# Nanobody mutations against an ABM domain-containing protein

The target is an ABM domain-containing protein from Pseudomonadota: MWAVTRSIKFQNKLAKEAIINALKSRSKDMFQDGDMIIRAFTNVTENSIEIFHLFKNKEYVNKQRAGWTNQFWQDIREMGGTVSFTEGECEVEYSPRIDLKDFSKIE

The starting nanobody, numbered sequentially along its chain: QVQLQESGGGTVQPGGSLKLSCSAAPELFKRLKVMGWFRQAPGQEREFVAGIVLRYDFTYYADSVKGRFTISRDNAMNAVYLQMNSVKAEDTAVYYCAAAPKLGVFGLAEGFDYWGQGTQVTVSS

Predicted starting complex, target first:
């Protein structure tokens, strides 16, 4: 699995809200067609978030980066935000109360 | 010379609906990244109402209008719209269309370079 974590600081709460709403409006497509497995939003401060993305593998991430998503992060910077990210191969541990077969069937 | 033109203002009853339009000159519209609406009631400062980032159709709203107003755009008409539903007396104001060729800081009038002349919306029985 491949994880991408983005740290975003916004100039104001309105920009933070607009960007989160935009990301959530695309969630169905990202989970169904974009091969996103997990997305988590961490409210770090009033004007900042961390966004964790888990993908099946790096190929799916690279496919999306070849188009729309690279411009999207550049536009966030133009809105006065700061965007950084880390990524890598991700090994996931699961709670014993989670049905792990649901995750293993993502192809 | 008029770069942005508002229309659709008028009188509406409380709880009613009204749709505002803002068209941009074609050459301006090609360069715009953001459009939005501000309003000014008598004796008050101009306040942000709604905005849209044209590349992504990101919409954002002032708390006072969330769930009641919807901003949208029409590329064929070089226009944005403000659908005003469940209007209240407090929505009475002159509504201004605003636009910028840059994204800037959201919700601030300083982030917008172009302004319309305004259209009056009056909510009364």
């Amino acid at each position: 699995m491949w994880a991408v974590t983005r740290s975003i600081k916004f100039q104001n709460k309105l920009a933070k809200e607009a960007i989160i709403n935009a990301l959530k409006s695309r969630s169905k497509d990202m989970f169904q067609d974009g091969d996103m497995i997990i997305r988590a939003f961490t409210n770090v401060t009033e004007n900042s978030i961390e966004i964790f993305h888990l993908f099946k593998n790096k190929e799916y991430v690279n496919k999306q980066r070849a188009g729309w998503t690279n411009q999207f992060w550049q536009d966030i910077r133009e809105m006065g935000g700061t965007v950084s990210f880390t990524e890598g191969e991700c090994e996931v541990e699961y709670s014993p109360r989670i049905d792990l077969k649901d995750f293993s069937k993502i192809e | 010379q008029v770069q942005l033109q508002e229309s659709g203002g008028g009188t509406v009853q409380p709880g009613g609906s009204l749709k505002l339009s803002c068209s941009a000159a074609p050459e301006l519209f090609k360069r715009l990244k953001v459009m939005g609406w501000f309003r000014q009631a008598p004796g008050q400062e101009r306040e942000f109402v709604a905005g849209i980032v044209l590349r992504y159709d990101f919409t954002y709203y002032a708390d006072s209008v969330k769930g009641r107003f919807t901003i949208s755009r029409d590329n064929a008409m070089n226009a944005v719209y403000l659908q005003m539903n469940s209007v209240k007396a407090e929505d009475t104001a002159v509504y201004y269309c605003a636009a910028a060729p840059k994204l800037g800081v959201f919700g601030l009038a300083e982030g917008f370079d172009y302004w319309g002349q305004g259209t009056q919306v009056t909510v009364s029985s």

All structures and binding outcomes here are computed predictions, with no affinity measurements behind them.

## The CDR2 aromatics and the CDR3 loop

What does Y56G, in the binder's CDR2, do to the starting design?

Result: The mutation is predicted to destabilize the complex, so the starting design remains the running best. Tyr56 lies against the target's Trp68, Phe72 and Asp75, and hydrogen bonds to Asp75 and the Gln71 backbone. With glycine, the model cannot place the binder reliably, which suggests that this helical surface needs a substantial side chain.

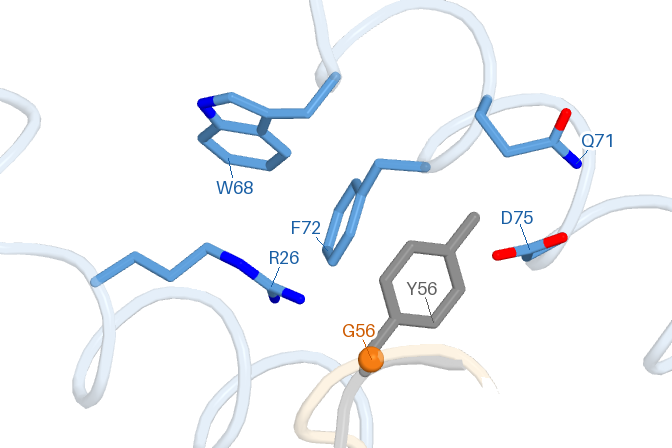
Y56G near the target's Trp68, Gln71, Phe72 and Asp75, with the old side chain gray, the new residue orange and target residues blue. Here and below, any dashes link polar atoms that lie close in one sampled model; the description keeps to bonds found in a majority of the models.

How does F58W, further along CDR2, compare?

Result: The mutant is about as likely to bind, by the model, and is not adopted. Phe58 touches the target's Ile19, Ala22 and Phe72. Tryptophan keeps these partners and also reaches Met79, so the nonpolar patch seems to accept a larger ring without rewarding it.

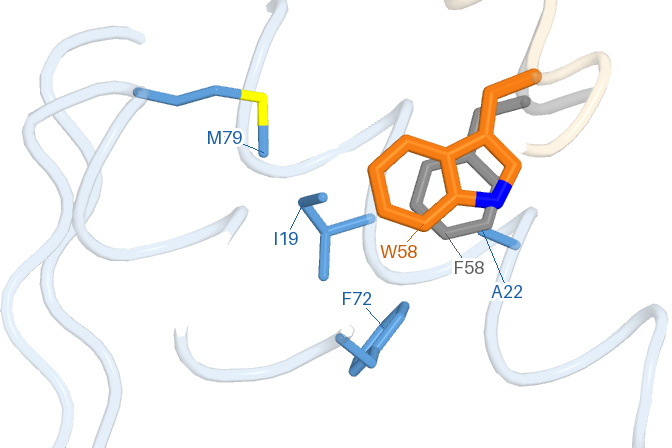
F58W beside the target's Ile19, Ala22, Phe72 and Met79.

What follows from Y56F/F106I, which alters both CDR2 and CDR3?

Result: The pair is predicted to stabilize the complex and becomes the running best. Phe56 gives up the tyrosine's hydrogen bonds but still covers the target's Trp68, Phe72 and Asp75. It adds contact with Gln71 and Arg26, and its backbone hydrogen bonds to Arg26.

Ile106 retains the backbone hydrogen bond to the target's Asn12 and the packing against Leu14, Ala15 and Met79, losing Ala18. The binder's Phe58 also reaches Met79. This mutant alone cannot show which mutation deserves the credit.

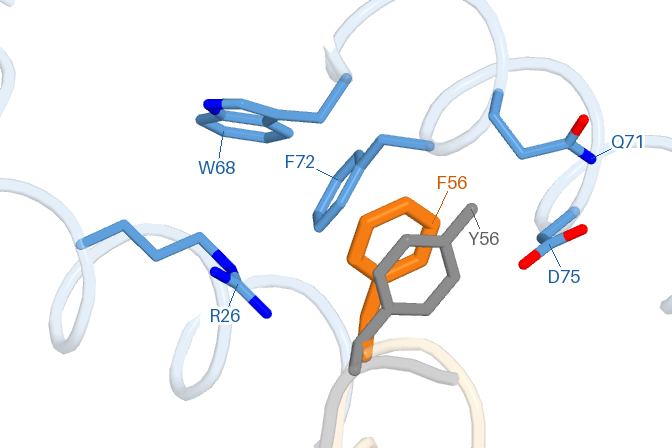
Y56F with the target's Arg26, Trp68, Gln71, Phe72 and Asp75.

What is the effect of adding V105I in CDR3?

Result: By the model, this mutant is more likely to bind, and it is the new running best. Valine and isoleucine both rest against Gln11 in a target loop. The extra carbon may improve the fit, but the unchanged contacts do not explain the gain.

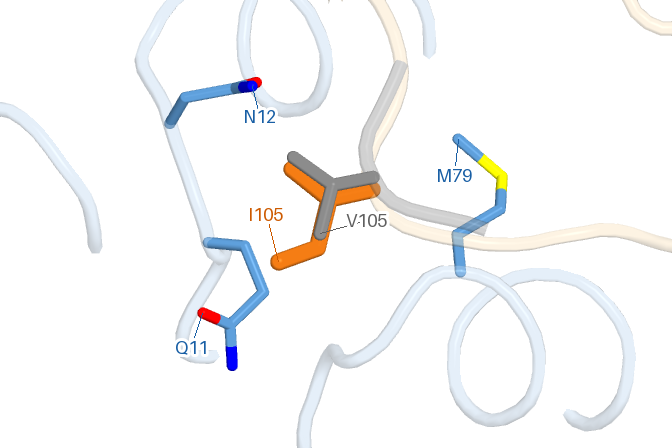
V105I near the target's Gln11, Asn12 and Met79.

What happens when F56Y restores the CDR2 tyrosine?

Result: The reversal is predicted to destabilize the complex, and Phe56 stays. Tyr56 hydrogen bonds to the target's Asp75 and the backbone of Gln71 and Phe72, but loses Arg26. The binder's Phe58 shifts from Phe72 and Met79 toward Ala18, Val53 leaves Met79, and the Leu103 backbone gains a hydrogen bond to Glu78.

This comparison isolates a preference for phenylalanine. Perhaps the hydroxyl's bonds do not repay the cost of removing water and rearranging nearby packing.

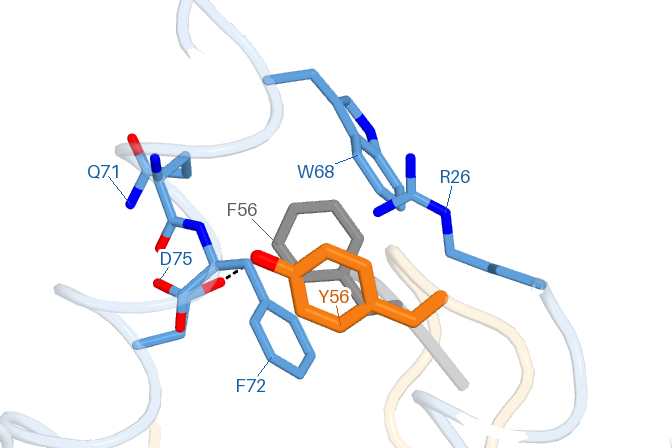
F56Y among the target's Arg26, Trp68, Gln71, Phe72 and Asp75.

## Around the target's Asp75 and Met79

How does the binder fare with R55K in CDR2?

Result: It is far less likely to bind, by the model, so Arg55 is kept. Arginine lies along the target's Gln71 and forms a salt bridge with Asp75, whereas the lysine mutant has no dependable binding pose. Positive charge alone appears insufficient. Arginine's reach and its flat guanidinium group, well suited to pairing with a carboxylate, may both matter.

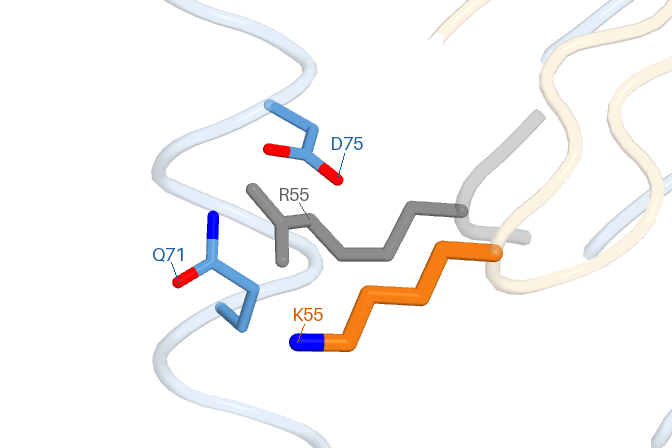
R55K beside the target's Gln71 and Asp75.

What does I106V do in CDR3?

Result: This mutation is predicted to destabilize the complex and is set aside. Valine preserves the backbone hydrogen bond to the target's Asn12 and the contacts with Leu14 and Ala15, but no longer touches Met79. The shorter side chain probably cannot span this hydrophobic patch.

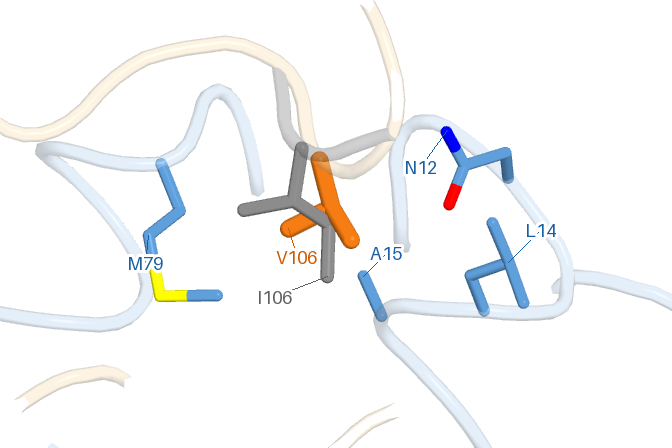
I106V with the target's Asn12, Leu14, Ala15 and Met79.

Back in CDR2, how does F56V compare?

Result: Strong destabilization of the complex is predicted, and the running best stands. Phe56 spreads across the target's Arg26, Trp68, Gln71, Phe72 and Asp75, while valine leaves the binder's placement uncertain. Together with the glycine mutant, this suggests that the site needs a broad ring, and that a small hydrophobic group cannot substitute.

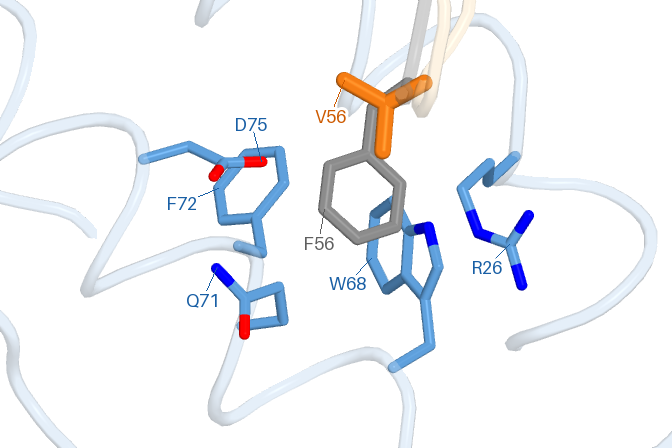
F56V near the target's Arg26, Trp68, Gln71, Phe72 and Asp75.

What comes of the CDR2 pair R55M/Y60F?

Result: The double mutant is much less likely to bind, by the model, and neither mutation is retained. Met55 still touches the target's Gln71 but cannot form the Asp75 salt bridge. Phe60 keeps the tyrosine's partners, Leu14 and Ala18, and adds Ala15 and Met79, while the binder's Val53 loses Met79.

Given R55K, the missing arginine is a plausible cause. The effect of Y60F alone remains unknown.

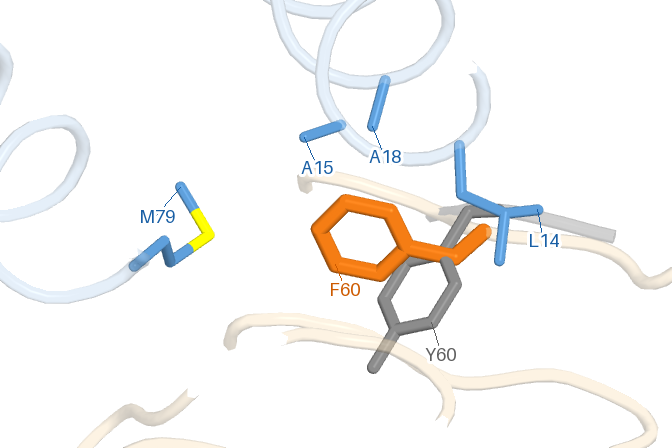
Y60F beside the target's Leu14, Ala15, Ala18 and Met79.

What if F56Y/I106F returns both positions to their starting residues?

Result: The combination is predicted to destabilize the complex, so Phe56 and Ile106 remain. Tyr56 recovers hydrogen bonds to the target's Asp75 and helix backbone but loses Arg26 and Trp68. Phe106 regains Ala18. Elsewhere in the binder, Phe58 trades Phe72 for Ala18, Val53 leaves Met79, and Asp63 approaches the similarly charged Glu17.

Because F56Y is unfavorable by itself, this does not establish whether isoleucine is better than phenylalanine at 106.

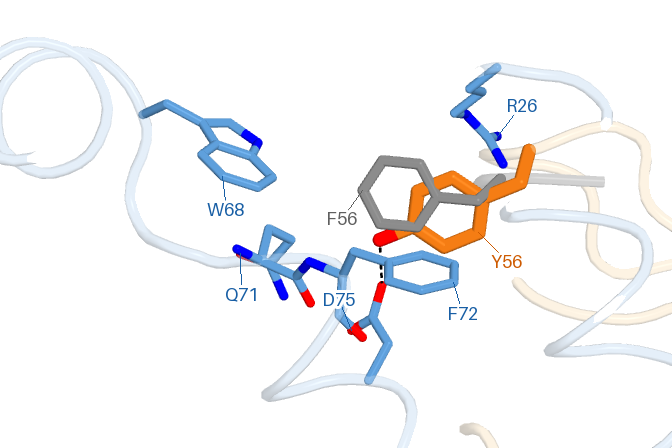
F56Y with the target's Arg26, Trp68, Gln71, Phe72 and Asp75.

## The target's Glu78 and the surface around Ala18

What is the effect of K33N in CDR1?

Result: By the model, the mutant is far less likely to bind, and Lys33 stays. Lysine forms a salt bridge with the target's Glu78, whereas the shorter, neutral asparagine makes no lasting contact. The binder's Val53 also loses Met79. The charge pair appears to be an important anchor.

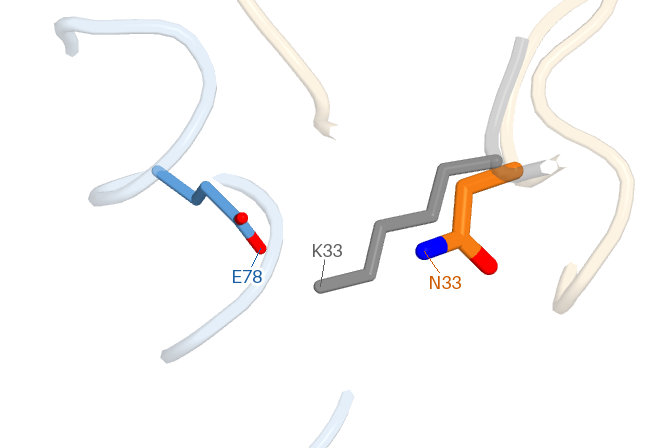
K33N opposite the target's Glu78.

How does F58Y, in CDR2, affect the complex?

Result: It is predicted to destabilize the complex and is dropped. Tyr58 keeps the target's Ile19, Ala22, Phe72 and Met79, adds Ala18, and both touches and hydrogen bonds to Asp75. Meanwhile, the binder's Phe56 loses Asp75 and Val53 loses Met79. The hydroxyl may be costly to bury here, or may disturb neighboring side chains.

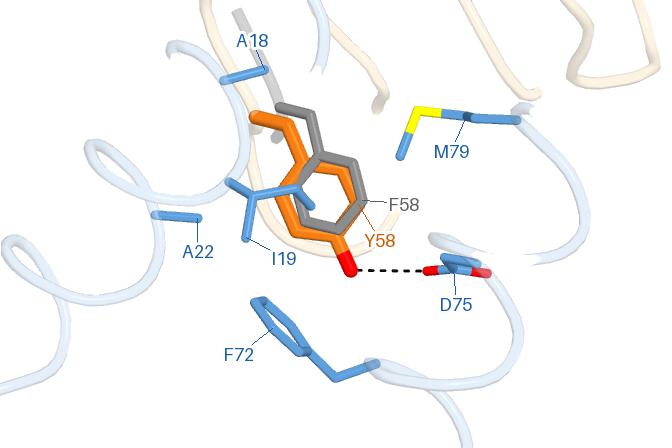
F58Y among the target's Ala18, Ile19, Ala22, Phe72, Asp75 and Met79.

And what about F58I at the same position?

Result: This mutant is more likely to bind, by the model, and takes over as the running best. Ile58 holds on to the target's Ile19, Ala22 and Phe72, and exchanges Met79 for Ala18. The gain comes even though the binder's Val53 loses Met79 and its Asp63 moves near the negative Glu17.

Since tryptophan makes little difference and tyrosine is unfavorable, a compact, branched hydrocarbon may fit between these helical residues better than a ring.

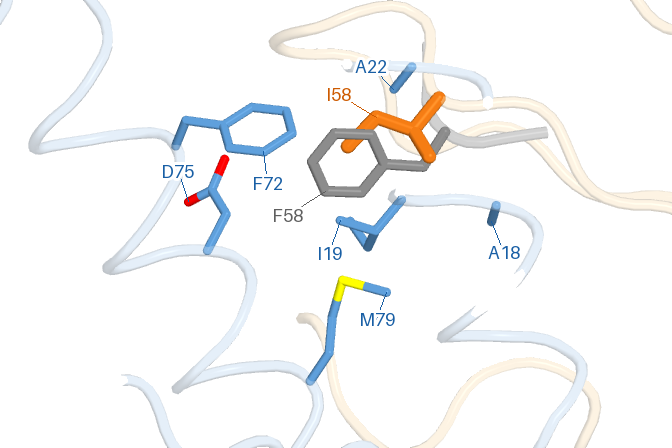
F58I with the target's Ala18, Ile19, Ala22, Phe72, Asp75 and Met79.

What does Y60D, also in CDR2, do?

Result: The mutation is predicted to destabilize the complex severely, so Tyr60 is kept. Its ring covers the target's Leu14 and Ala18, and with aspartate the model finds no convincing arrangement of the partners. A short, charged group probably suits this nonpolar surface poorly, and the target's nearby Glu17 could repel it.

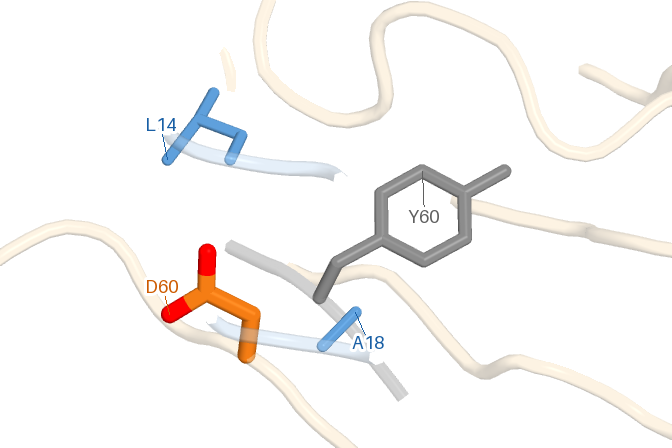
Y60D beside the target's Leu14 and Ala18.

## Met79 and its acidic neighbors on the target

How does V53L, in CDR2, compare with the running best?

Result: It is predicted to stabilize the complex, and the mutant becomes the running best. Val53 has no consistent target contact at this stage, but the longer leucine reaches Met79. Bringing these hydrophobic side chains together seems to outweigh the losses elsewhere, as the binder's Phe56 leaves Asp75 and Ile58 leaves Ile19.

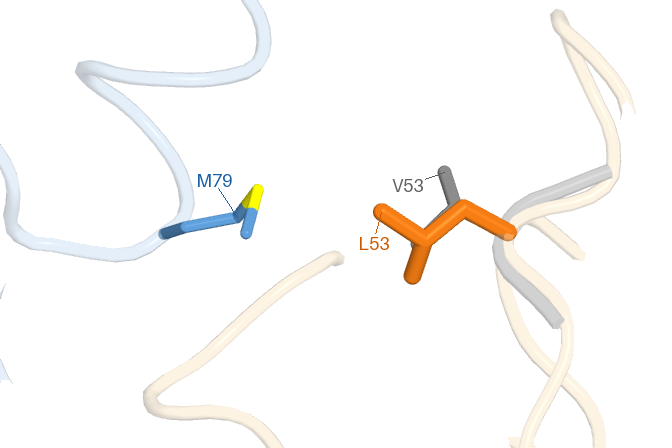
V53L next to the target's Met79.

What happens with K33H in CDR1?

Result: The mutant is less likely to bind, by the model, and is not carried forward. Histidine loses lysine's salt bridge to the target's Glu78 and finds no steady replacement. The binder's Leu103 also loses the backbone hydrogen bond it makes to Glu78 in the running best. Like asparagine, histidine is shorter than lysine and mostly uncharged at neutral pH, which may explain both outcomes.

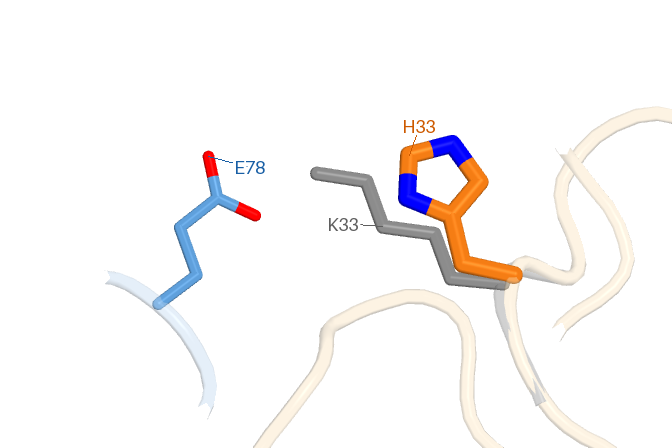
K33H opposite the target's Glu78.

What does L53Y do in CDR2?

Result: The prediction is that it destabilizes the complex, and Leu53 remains. Tyr53 keeps the target's Met79 and adds packing and a hydrogen bond with Asp75. The binder's Ile58 regains Ile19, but Leu103 loses its backbone bond to Glu78. The bulky, polar ring may crowd a space that leucine fills comfortably.

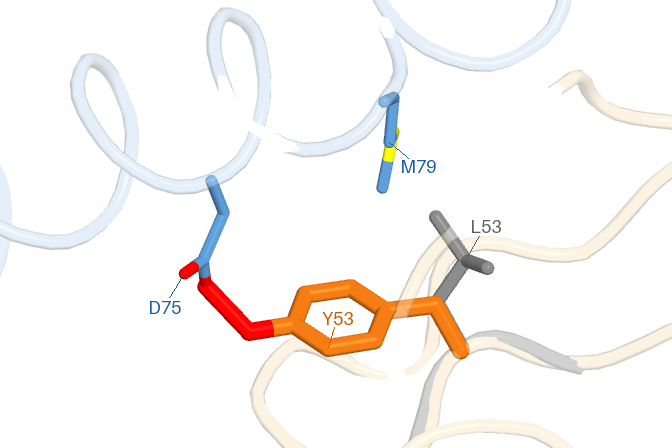
L53Y with the target's Asp75 and Met79.

How does the binder fare with R55G in CDR2?

Result: By the model it is far less likely to bind, and the running best is unchanged. Glycine loses both the contact with the target's Gln71 and the Asp75 salt bridge. It may also loosen the loop. Alongside R55K, this points to a specific need for arginine.

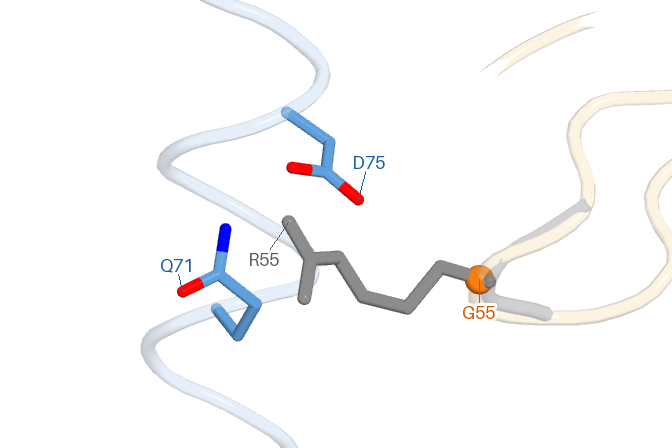
R55G near the target's Gln71 and Asp75.

## What the target wants from a binder

The best design overall carries V53L/Y56F/F58I/V105I/F106I. By the model, it is far more likely to bind than the starting design, and its interface is predicted with confidence.

Its sequence is: QVQLQESGGGTVQPGGSLKLSCSAAPELFKRLKVMGWFRQAPGQEREFVAGILLRFDITYYADSVKGRFTISRDNAMNAVYLQMNSVKAEDTAVYYCAAAPKLGIIGLAEGFDYWGQGTQVTVSS

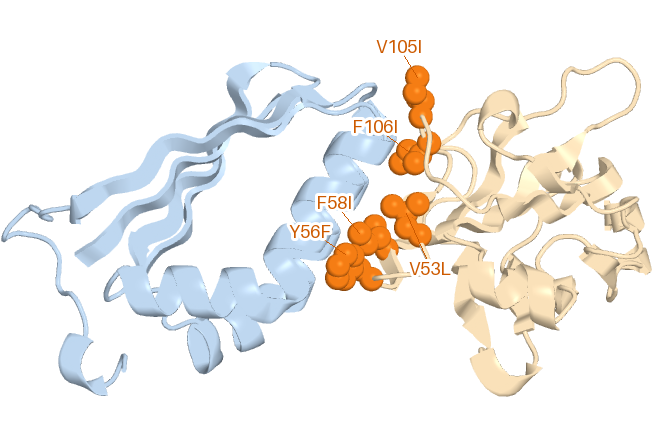
The final complex, with the target pale blue, the binder pale orange and the side chains that differ from the start as orange spheres.

The predictions favor hydrophobic packing supported by well-placed salt bridges. The binder's Arg55 pairs with the target's Asp75, where even lysine is a poor substitute, and its Lys33 pairs with Glu78.

In CDR2, they favor phenylalanine at 56 against the target's Arg26, Trp68, Gln71 and Phe72, isoleucine at 58 against Ala18, Ala22 and Phe72, and leucine at 53 against Met79. Tyr60 supplies a ring over Leu14 and Ala18. In CDR3, isoleucine is preferred to valine both at 105, beside the target's Gln11, and at 106, where it reaches Met79.

The binder's Phe48 contacts the target's Leu14, Lys66 pairs with Glu17, and Leu103 lies against Asp75, Glu78 and Met79. These positions are never varied, so their preferences are unknown, as is the cost of the binder's Asp63 sitting near Glu17.

The predictions argue against giving up the salt bridges at 33 and 55, shrinking the ring at 56, or placing aspartate at 60. They also disfavor tyrosine at 53, 56 and 58: each hydrogen bonds to the target's Asp75, yet each is predicted to bind less well than the nonpolar residue it replaces.